# Designing a nanobody against an ArsR/SmtB family regulator

How does a binder cover a greasy helical surface that has charged residues set into it? At this site, tryptophans and aliphatic side chains lie right beside carboxylates, so a partner has to bury the nonpolar groups without stranding the acids away from water and hydrogen bond donors.

The target was an ArsR/SmtB family metalloregulator transcription factor from Dysosmobacter, and the binder was a 123-residue nanobody. All structures and effects described here came from modelling, and none was checked at the bench.

Target sequence: MENRADYEAWADLLKALAHPLRLQIMHSLLRDGCHNVSCIERRTGVSQSSISQHLQKLRAAGLVVSERSGNEVYYRPAARPAVEWLMAVLMDEEVERHDP

Starting nanobody: QVQLQESGGGLVQAGGSLRLSCTTSGLTSRIYVVSWFRQAPGEEREFVGAIMVYSGGTDYADSVKGRFTISRDNAKNTFYLQMNSLKTEDTAVYYCAAEVPDLRRPFGGSVYWGQGTQVTVSS

In silico complex, binder last:
């Protein structure tokens, strides 16, 4: 039997992804190899200030980590099994679904 | 479904090196962790190490830490186990395993196994 803490953890990570811009940002990290704000802006068309705010929310939720290299901050998915699971699901979200 | 095939096993002298490959096929886009395990005769299957596909993070058993390294080649859907400074106690059949999401439960996964490759370290 699944316990309540497992469902709460699952819901917290899903809630952090439940925003159009945050989904676009995650796809840019995963599909486009874009790891800084300017690259993500180029791929999504979303303003840099908005991207930065959403990256902060993703980081606070533990979905991404950041690393400074020179004058740039780079982002990648967090090295956590729960996050790796979600990334696999996110990359497959385009699997066709037919309603009866 | 995911299929895995190990290769690169063989006989090597203690202190030597060997590189194992795990080639994945099928619905490989769902794989989020690839792990290596080993099993010596008469023993339980033992975790060796794992790589997280999206972050690249790795984890290793204490017995191999510093000697073994896991990596991947995205273009070939292939994962590697580099084994250096081999010891006779590393002799075993080595298996790779891939985990994919199982949406029937929170963070659930289904595990697919390869058939194994023999590594023998002689003294």
């Amino acid at each position: 039997m699944e316990n309540r803490a497992d469902y709460e953890a699952w819901a917290d990570l899903l809630k952090a992804l439940a925003h159009p811009l945050r989904l676009q940002i995650m796809h840019s990290l995963l599909r486009d190899g874009c790891h800084n704000v300017s690259c993500i802006e180029r791929r999504t068309g979303v303003s840099q200030s908005s991207i930065s705010q959403h990256l902060q929310k993703l980081r606070a939720a533990g979905l991404v980590v950041s690393e400074r290299s020179g004058n740039e901050v780079y982002y990648r998915p967090a090295a956590r099994p729960a996050v790796e699971w979600l990334m696999a699901v996110l990359m497959d979200e385009e699997v066709e679904r037919h309603d009866p | 479904q995911v299929q895995l095939q190990e290769s690169g096993g063989g006989l090597v002298q203690a202190g030597g090196s060997l590189r194992l490959s795990c080639t994945t096929s099928g619905l490989t886009s769902r794989i989020y962790v690839v792990s290596w395990f080993r099993q010596a005769p008469g023993e339980e299957r033992e975790f060796v190490g794992a790589i997280m596909v999206y972050s690249g993070g790795t984890d290793y058993a204490d017995s191999v830490k510093g000697r073994f390294t896991i990596s991947r080649d995205n273009a070939k859907n292939t994962f590697y186990l580099q084994m250096n400074s081999l010891k006779t106690e590393d002799t075993a059949v080595y298996y790779c395993a891939a985990e994919v999401p199982d949406l029937r439960r929170p963070f659930g996964g289904s595990v697919y196994w390869g058939q194994g490759t023999q590594v023998t370290v002689s003294s």

Numbering is sequential along each chain and follows no antibody scheme. In the starting model, CDR1 reached the target's Asp92, CDR2 gathered around its Glu84, and CDR3 covered its Trp85 and Trp10. Every mutation was in the nanobody, and each variant was built on and compared with the reference, meaning the best design up to that point.

## Variant 1: P101V

P101V left predicted affinity about the same, and the reference stayed. In CDR3, Pro101 had rested against the target's Trp85, Ala88 and Val89. Valine, similarly small and nonpolar, kept Trp85 and Val89 but let go of Ala88. The binder's Tyr32 also lost Ala88, and Phe107 lost Trp85, apparently at little net cost.

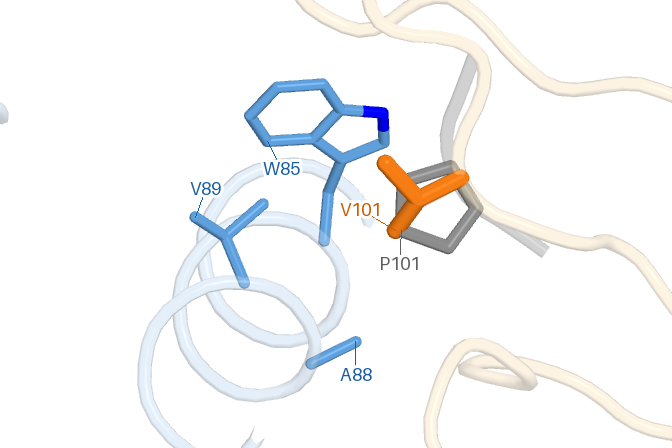
P101V beside target Trp85, Ala88 and Val89, with the old side chain in gray, the new one in orange and target residues in blue. Only one of the repeated predictions is pictured each time, with dashes for its possible hydrogen bonds; some don't hold up in repeat predictions, and the text doesn't count them.

## Variant 2: Y32N, G56Q, P106S

Combining Y32N, G56Q and P106S gave a large predicted loss, and the variant could not be placed reliably. Tyr32 in CDR1 had lain against the target's Glu84, Trp85 and Ala88, while Pro106 in CDR3 met Glu2, Tyr7 and Trp10. Gly56 in CDR2 only grazed Glu84. Replacing the rings with small polar groups plausibly stripped away nonpolar contact, though no single mutation could be blamed.

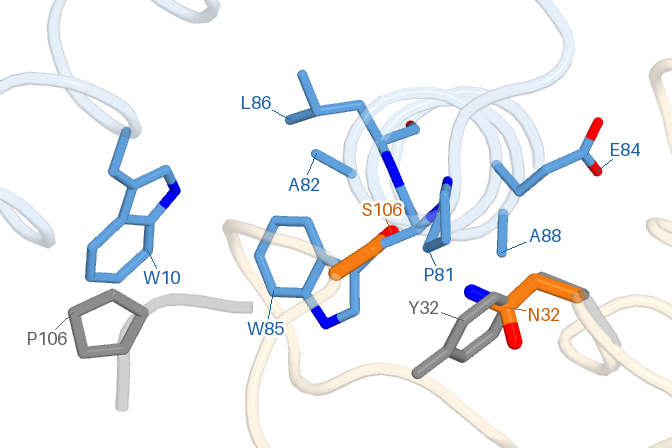
Y32N and P106S overlaid on the earlier pose, near target Trp10, Glu84, Trp85 and Ala88.

## Variant 3: M52E, G57D

The CDR2 pair M52E and G57D was strongly disfavored by the calculation and yielded no trustworthy pose. Met52 had leaned on the target's Ala79, Arg80, Pro81 and Glu84, with Gly57 just brushing Ala79. New carboxylates so near Glu84 may have been repelled, or the loop may have needed the flexibility of glycine at 57.

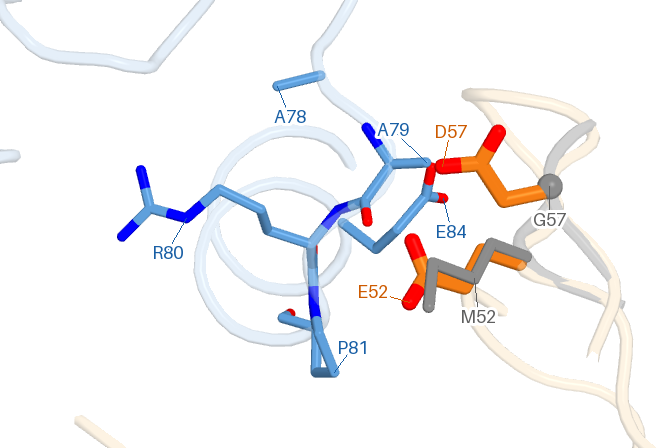
M52E and G57D superimposed on the earlier pose, with target Ala79, Arg80, Pro81 and Glu84.

## Variant 4: V53L

With V53L, the calculation showed no real change, so valine stayed. This CDR2 residue hydrogen bonded to the target's Glu84 through its backbone, and leucine did the same. A main-chain bond can survive a side-chain swap as long as the loop keeps its shape.

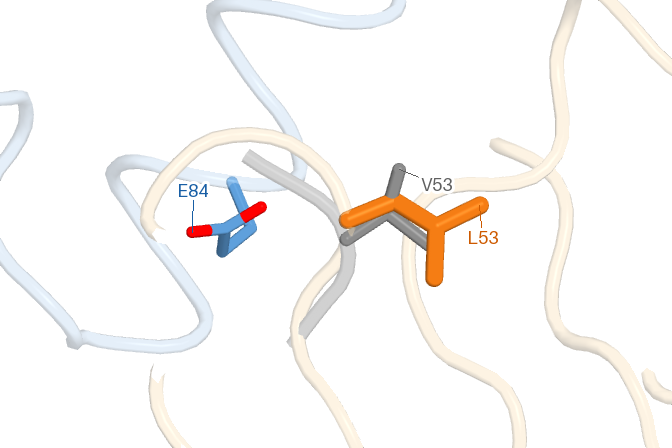
V53L next to target Glu84.

## Variant 5: M52W

M52W was computed to be roughly neutral and was not kept. Tryptophan held on to the target's Pro81 and Glu84 but gave up methionine's contacts with Ala79 and Arg80. The position had room for an indole, yet the added bulk bought nothing.

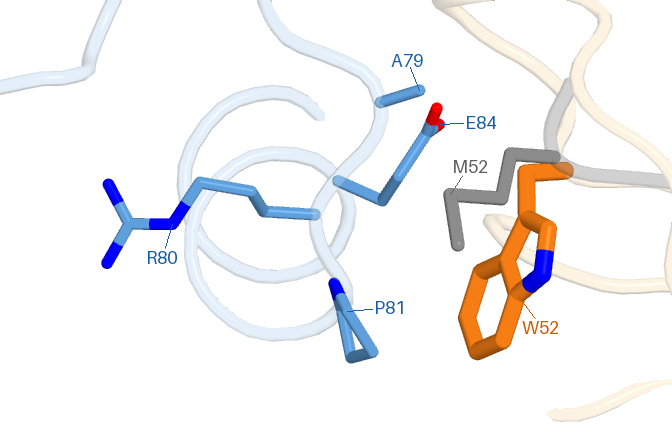
M52W with target Ala79, Arg80, Pro81 and Glu84.

## Variant 6: Y54F, P106L

Together, Y54F and P106L produced a predicted gain and became the new reference. In CDR2, Phe54 retained tyrosine's contacts with the target's Leu30, Glu84, Met87, Ala88 and Met91, kept the backbone hydrogen bond to Glu84, and added Pro77. Leu106 stayed on Tyr7 and Trp10 but left Glu2, while the binder's Phe107 lost Ala9 and Leu13.

Removing a hydroxyl may have suited the mostly nonpolar patch around position 54, and leucine was a reasonable partner for aromatic rings. The credit could not be divided between them.

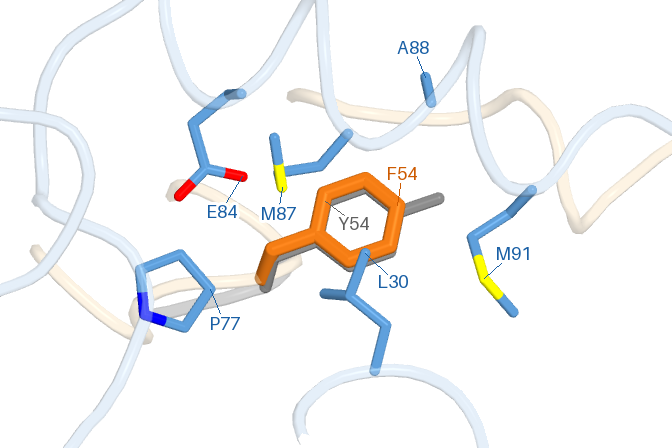
Y54F among target Leu30, Pro77, Glu84, Met87, Ala88 and Met91.

## Variant 7: F107L

F107L was expected to reduce affinity, and the reference stood. Leucine touched the target's Trp10 and Ala82 just as this CDR3 phenylalanine had, so the contacts did not explain the loss. A branched side chain may have fitted that space less comfortably than a flat ring.

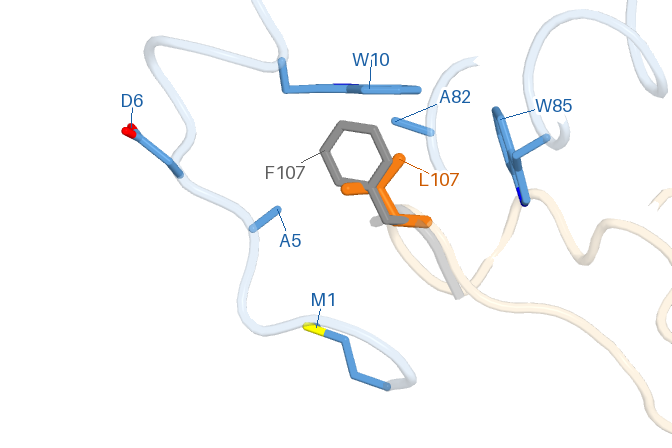
F107L near target Trp10, Ala82 and Trp85.

## Variant 8: Y32H, L106F

For Y32H with L106F, the predicted loss was large, and no dependable binding mode emerged. Tyr32 had covered the target's Glu84, Trp85 and Ala88, and Leu106 had met Tyr7 and Trp10. The smaller, more polar histidine may have been a poor stand-in for tyrosine, although this pair alone could not separate that from the extra bulk at 106.

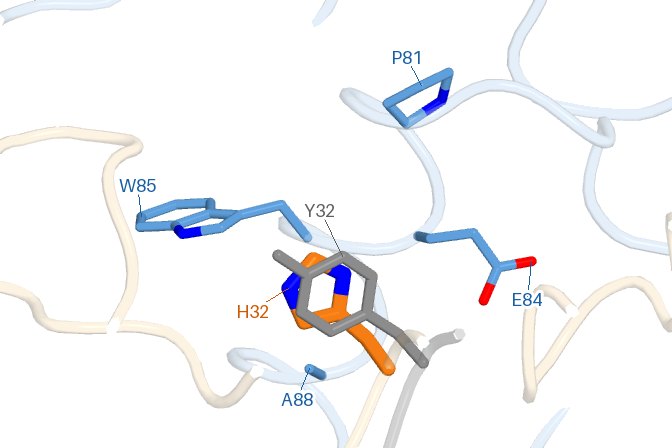
Y32H with target Pro81, Glu84, Trp85 and Ala88.

## Variant 9: S29T, D102S, L103F

The calculation disfavored the combination of S29T, D102S and L103F. In CDR1, Ser29 had skimmed the target's Asp92 and Glu94, whereas threonine made no lasting contact. Position 102 in CDR3 remained at the fringe of Trp85. The clearest change was that Leu103 had sat against Trp85 and phenylalanine did not, which suggested, without isolating the cause, that a ring fitted poorly there.

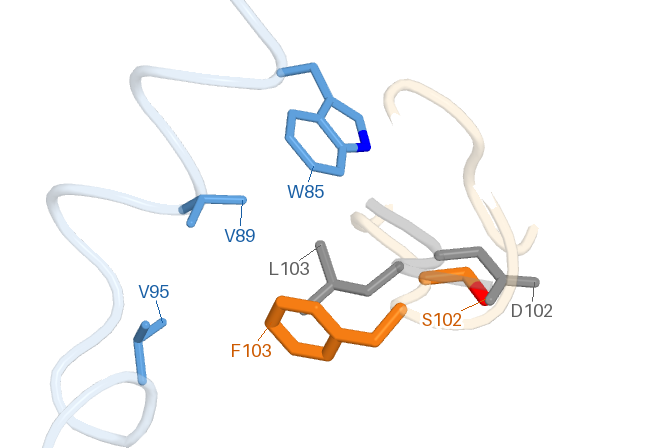
L103F and D102S near target Trp85, Val89 and Val95.

## Variant 10: G56S, P101S, F107N

G56S, P101S and F107N together were expected to reduce affinity sharply, and the model found no convincing pose. Gly56 had lacked a stable contact, but Pro101 had covered the target's Trp85, Ala88 and Val89, and Phe107 had met Trp10 and Ala82. Polar groups at both CDR3 positions may have been costly to bury against such nonpolar partners.

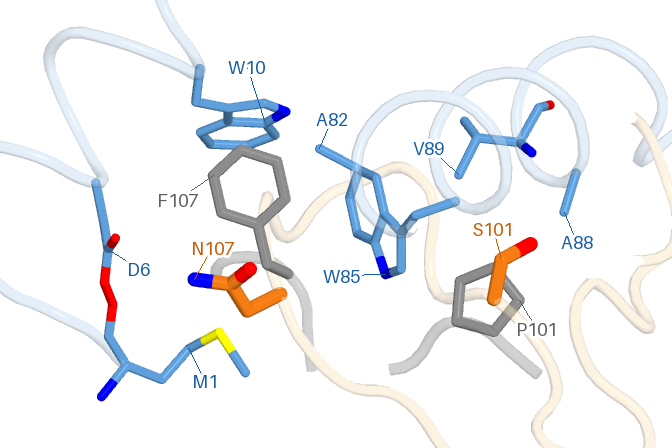
F107N and P101S laid over the earlier pose, with target Trp10, Ala82, Trp85, Ala88 and Val89.

## Variant 11: P101F, F107Y, G108V

Changing CDR3 with P101F, F107Y and G108V brought a large predicted loss and left the pose unresolved. Besides the nonpolar contacts of Pro101 and Phe107, this put at risk the backbone hydrogen bond from Gly108 to the target's Trp85. Every substitution added bulk, so crowding was a plausible cause. Valine also cannot readily adopt many backbone angles open to glycine.

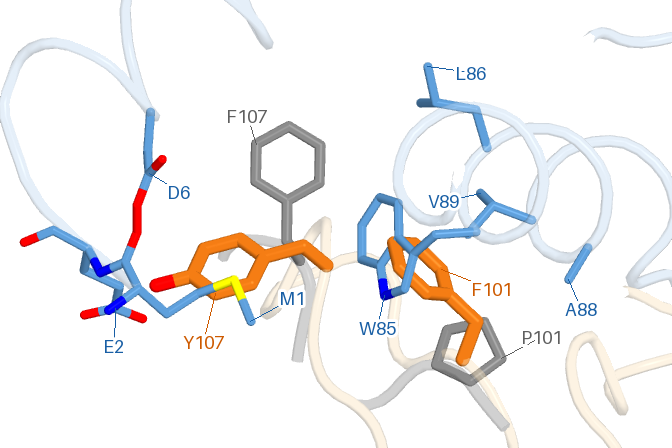
F107Y and P101F placed on the earlier pose, near target Trp85, Leu86, Ala88 and Val89.

## Variant 12: M52G

M52G was expected to enhance affinity and was carried into the new reference. Methionine's contacts with the target's Ala79, Arg80 and Pro81 disappeared, and glycine only brushed Glu84, so added contact here could not explain the gain. Glycine may have let CDR2 settle more easily around Glu84. Along with the neutral tryptophan result, this suggested that side-chain packing at 52 contributed little.

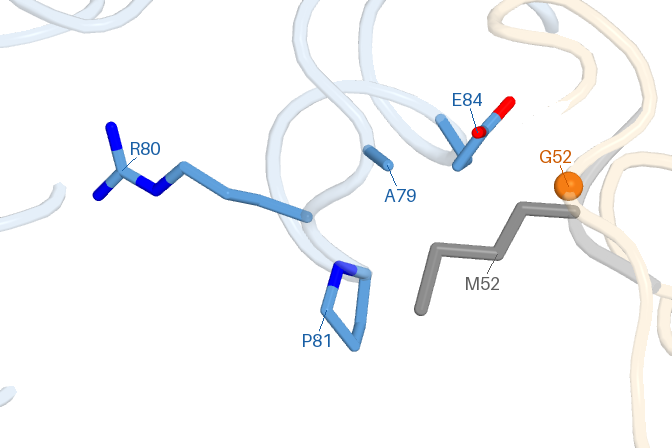
M52G beside target Ala79, Arg80, Pro81 and Glu84.

## Variant 13: V53L, F54M, L106V

A predicted loss followed from V53L, F54M and L106V, and the variant was dropped. The nanobody shifted, with Leu53 bonding to the backbone of the target's His98 in place of Glu84. Met54 kept Met87, Ala88 and its backbone bond to Glu84 and added one to His98, but lost Leu30. Val106 left Tyr7 and Trp10, merely grazing Glu2 and Trp85.

The binder also gained contacts with Arg76, Arg80 and Pro81, while losing its Arg30 salt bridge to Asp92 and the contact between Pro101 and Trp85. Since V53L had been neutral earlier, the changes at 54 and 106 were likelier suspects.

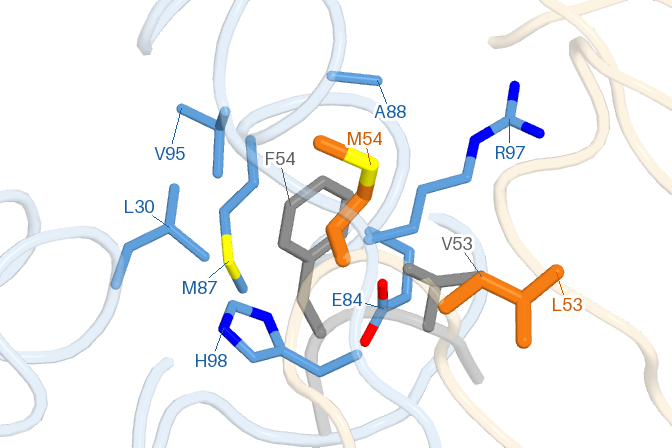
F54M and V53L with target Leu30, Glu84, Met87, Ala88 and His98.

## Variant 14: G56A, P101V

G56A plus P101V made no appreciable difference to predicted affinity, so the reference was unchanged. Like glycine, Ala56 had no persistent target contact. Valine again held the target's Trp85 and Val89 without Ala88. Elsewhere in the binder, Tyr32 lost Ala88, Leu106 lost Trp10 and Phe107 lost Ala82, all seemingly dispensable here.

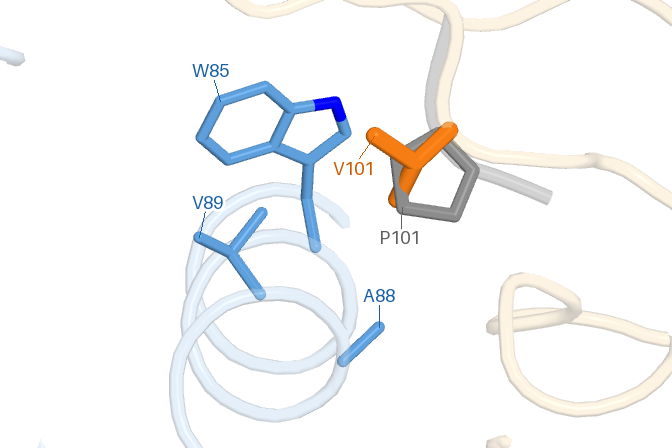
P101V against target Trp85, Ala88 and Val89.

## Variant 15: S29G, F107G

S29G and F107G came out about level with the reference in the calculation and were not adopted. Ser29's hydrogen bond to the target's Glu94 vanished. Phe107 had nestled among Trp10, Ala82, Trp85 and Leu86, whereas glycine only skirted the tryptophans.

The contacts did not explain why so much could be removed so cheaply. The ring was evidently not essential in this background, so the earlier leucine result may have reflected an awkward fit more than a need for aromaticity.

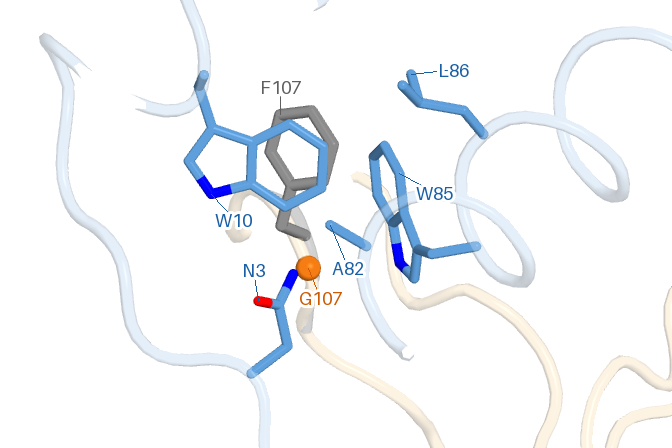
F107G near target Trp10, Ala82, Trp85 and Leu86.

## Variant 16: Y32M, V33P, F54L

The set Y32M, V33P and F54L was heavily disfavored by the calculation, with no credible placement on the target. It removed the Tyr32 ring from the target's Glu84, Trp85 and Ala88, and the Phe54 ring from the patch around Leu30 and Met87. Val33 had hardly reached Glu84, but proline there removed a backbone NH and could have distorted the end of CDR1. Any of these might have contributed.

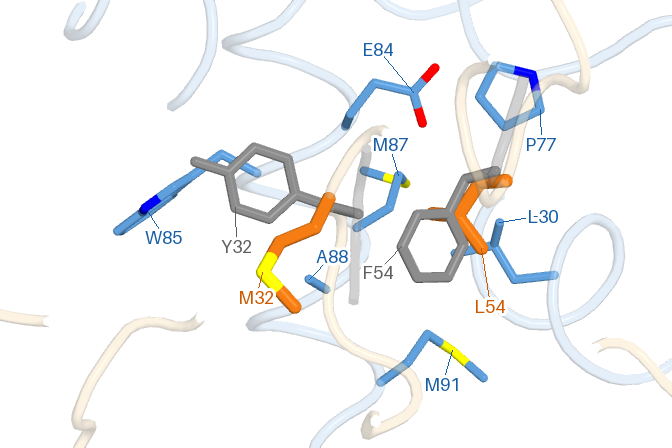
F54L and Y32M overlaid on the earlier pose, with target Leu30, Glu84, Trp85, Met87 and Ala88.

## Variant 17: P101V, L106F, G109A

The CDR3 mutations P101V, L106F and G109A were favored by the calculation, and all were carried forward. Val101 kept the target's Trp85 and Val89 but not Ala88. Phe106 touched Tyr7 but not Trp10, and Ala109, like glycine, had no regular contact. The binder's Tyr32 lost Ala88, and Phe107 lost Ala82 and Leu86.

The contacts offered no clear reason for the gain. As P101V had been neutral before, aromatic pairing with Tyr7 or a stiffer loop from alanine were candidates. The tolerance of Phe106 here also pointed toward Y32H as the problem in variant 8.

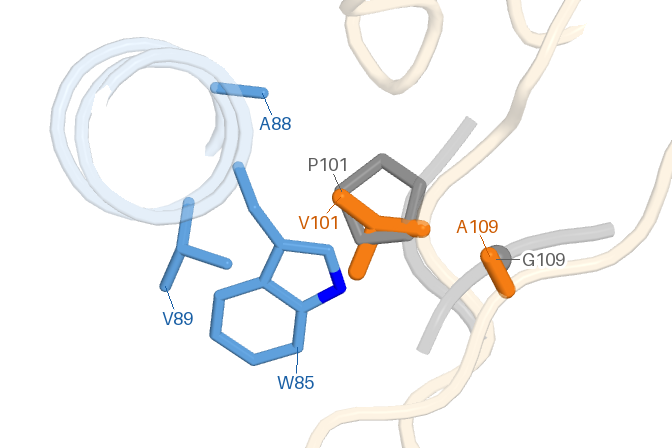
P101V alongside target Trp85, Ala88 and Val89.

## Variant 18: G57L, F106E

Introducing G57L and F106E led to a large predicted loss, without a reliable pose. Gly57 had been at the edge of the target's Ala79, where leucine might have crowded CDR2. Glutamate replaced the ring against Tyr7 with a charge, near the target's acidic N-terminal segment. Either change could have been responsible.

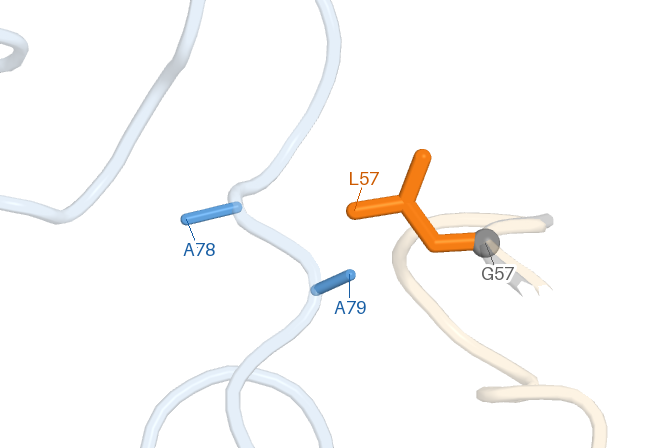
G57L superimposed on the earlier pose, beside target Ala78 and Ala79.

## Variant 19: Y32L

On its own, Y32L was expected to reduce affinity greatly, and tyrosine was retained. Leucine still touched the target's Glu84 and Trp85 and added Pro81, but the nanobody moved. Its Val33 gained Arg80 and Pro81, and its Glu99 gained Pro81. Meanwhile Ser29 and Arg30 lost their hydrogen bond and salt bridge to Asp92, and Phe54 no longer rested against Glu84. Tyrosine therefore seemed to hold the binder in register in a way that hydrophobicity alone could not.

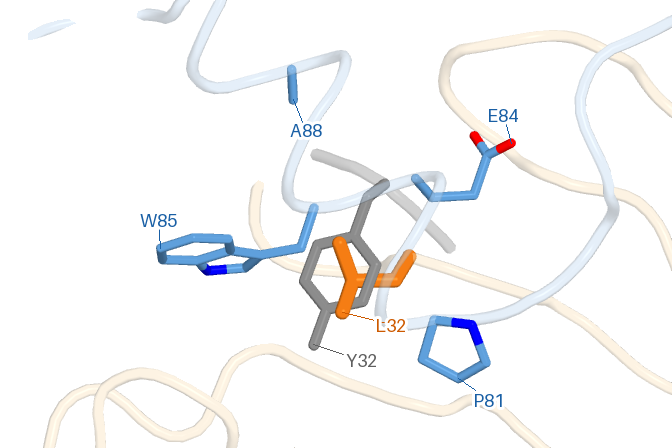
Y32L with target Pro81, Glu84, Trp85 and Ala88.

## The final design and what the target wants

The best design was variant 17, carrying M52G, Y54F, P101V, P106F and G109A relative to the start. Its predicted gain over the starting nanobody was large, and its modelled interface was moderately confident.

Final sequence: QVQLQESGGGLVQAGGSLRLSCTTSGLTSRIYVVSWFRQAPGEEREFVGAIGVFSGGTDYADSVKGRFTISRDNAKNTFYLQMNSLKTEDTAVYYCAAEVVDLRRFFGASVYWGQGTQVTVSS

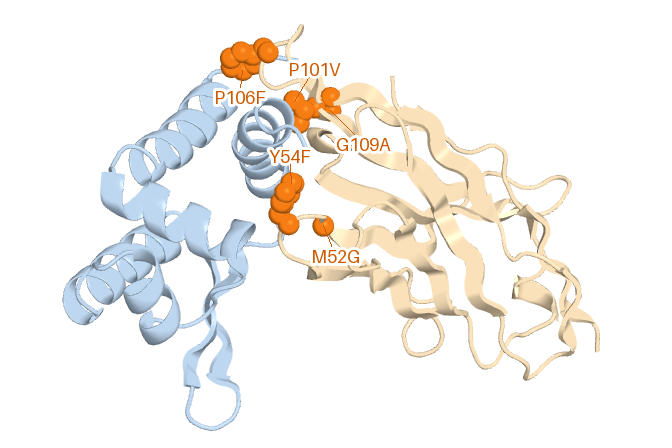
The final complex, with the target in pale blue, the binder in pale orange and side chains that differ from the start as orange spheres.

The predictions favored a binder centered on the target's Glu84 and Trp85. Tyrosine at binder position 32 spanned both, and every variant that replaced it was strongly disfavored. Glu84 took hydrogen bonds from the backbone at 53 to 55 and from the Ser55 side chain, while Ser29 and Arg30 paired with Asp92. Phenylalanine at 54 suited the patch of Leu30, Met87, Ala88 and Met91, and glycine was preferred at 52.

In CDR3, the calculations favored compact nonpolar residues against Trp85, with proline or valine at 101 and leucine at 103, plus the backbone bond from Gly108. Leucine or phenylalanine at 106 suited Tyr7. Phe107 lay against Trp10, Leu14 and Trp85, though glycine was tolerated there in one variant and leucine was disfavored.

The clearest change to avoid was replacing Tyr32. On the weaker evidence of combined mutations, the predictions also argued against new acids near Glu84 or at 106, polar residues at the nonpolar CDR3 contacts, aliphatic replacements for Phe54, and added bulk at Gly57, Leu103 or Gly108.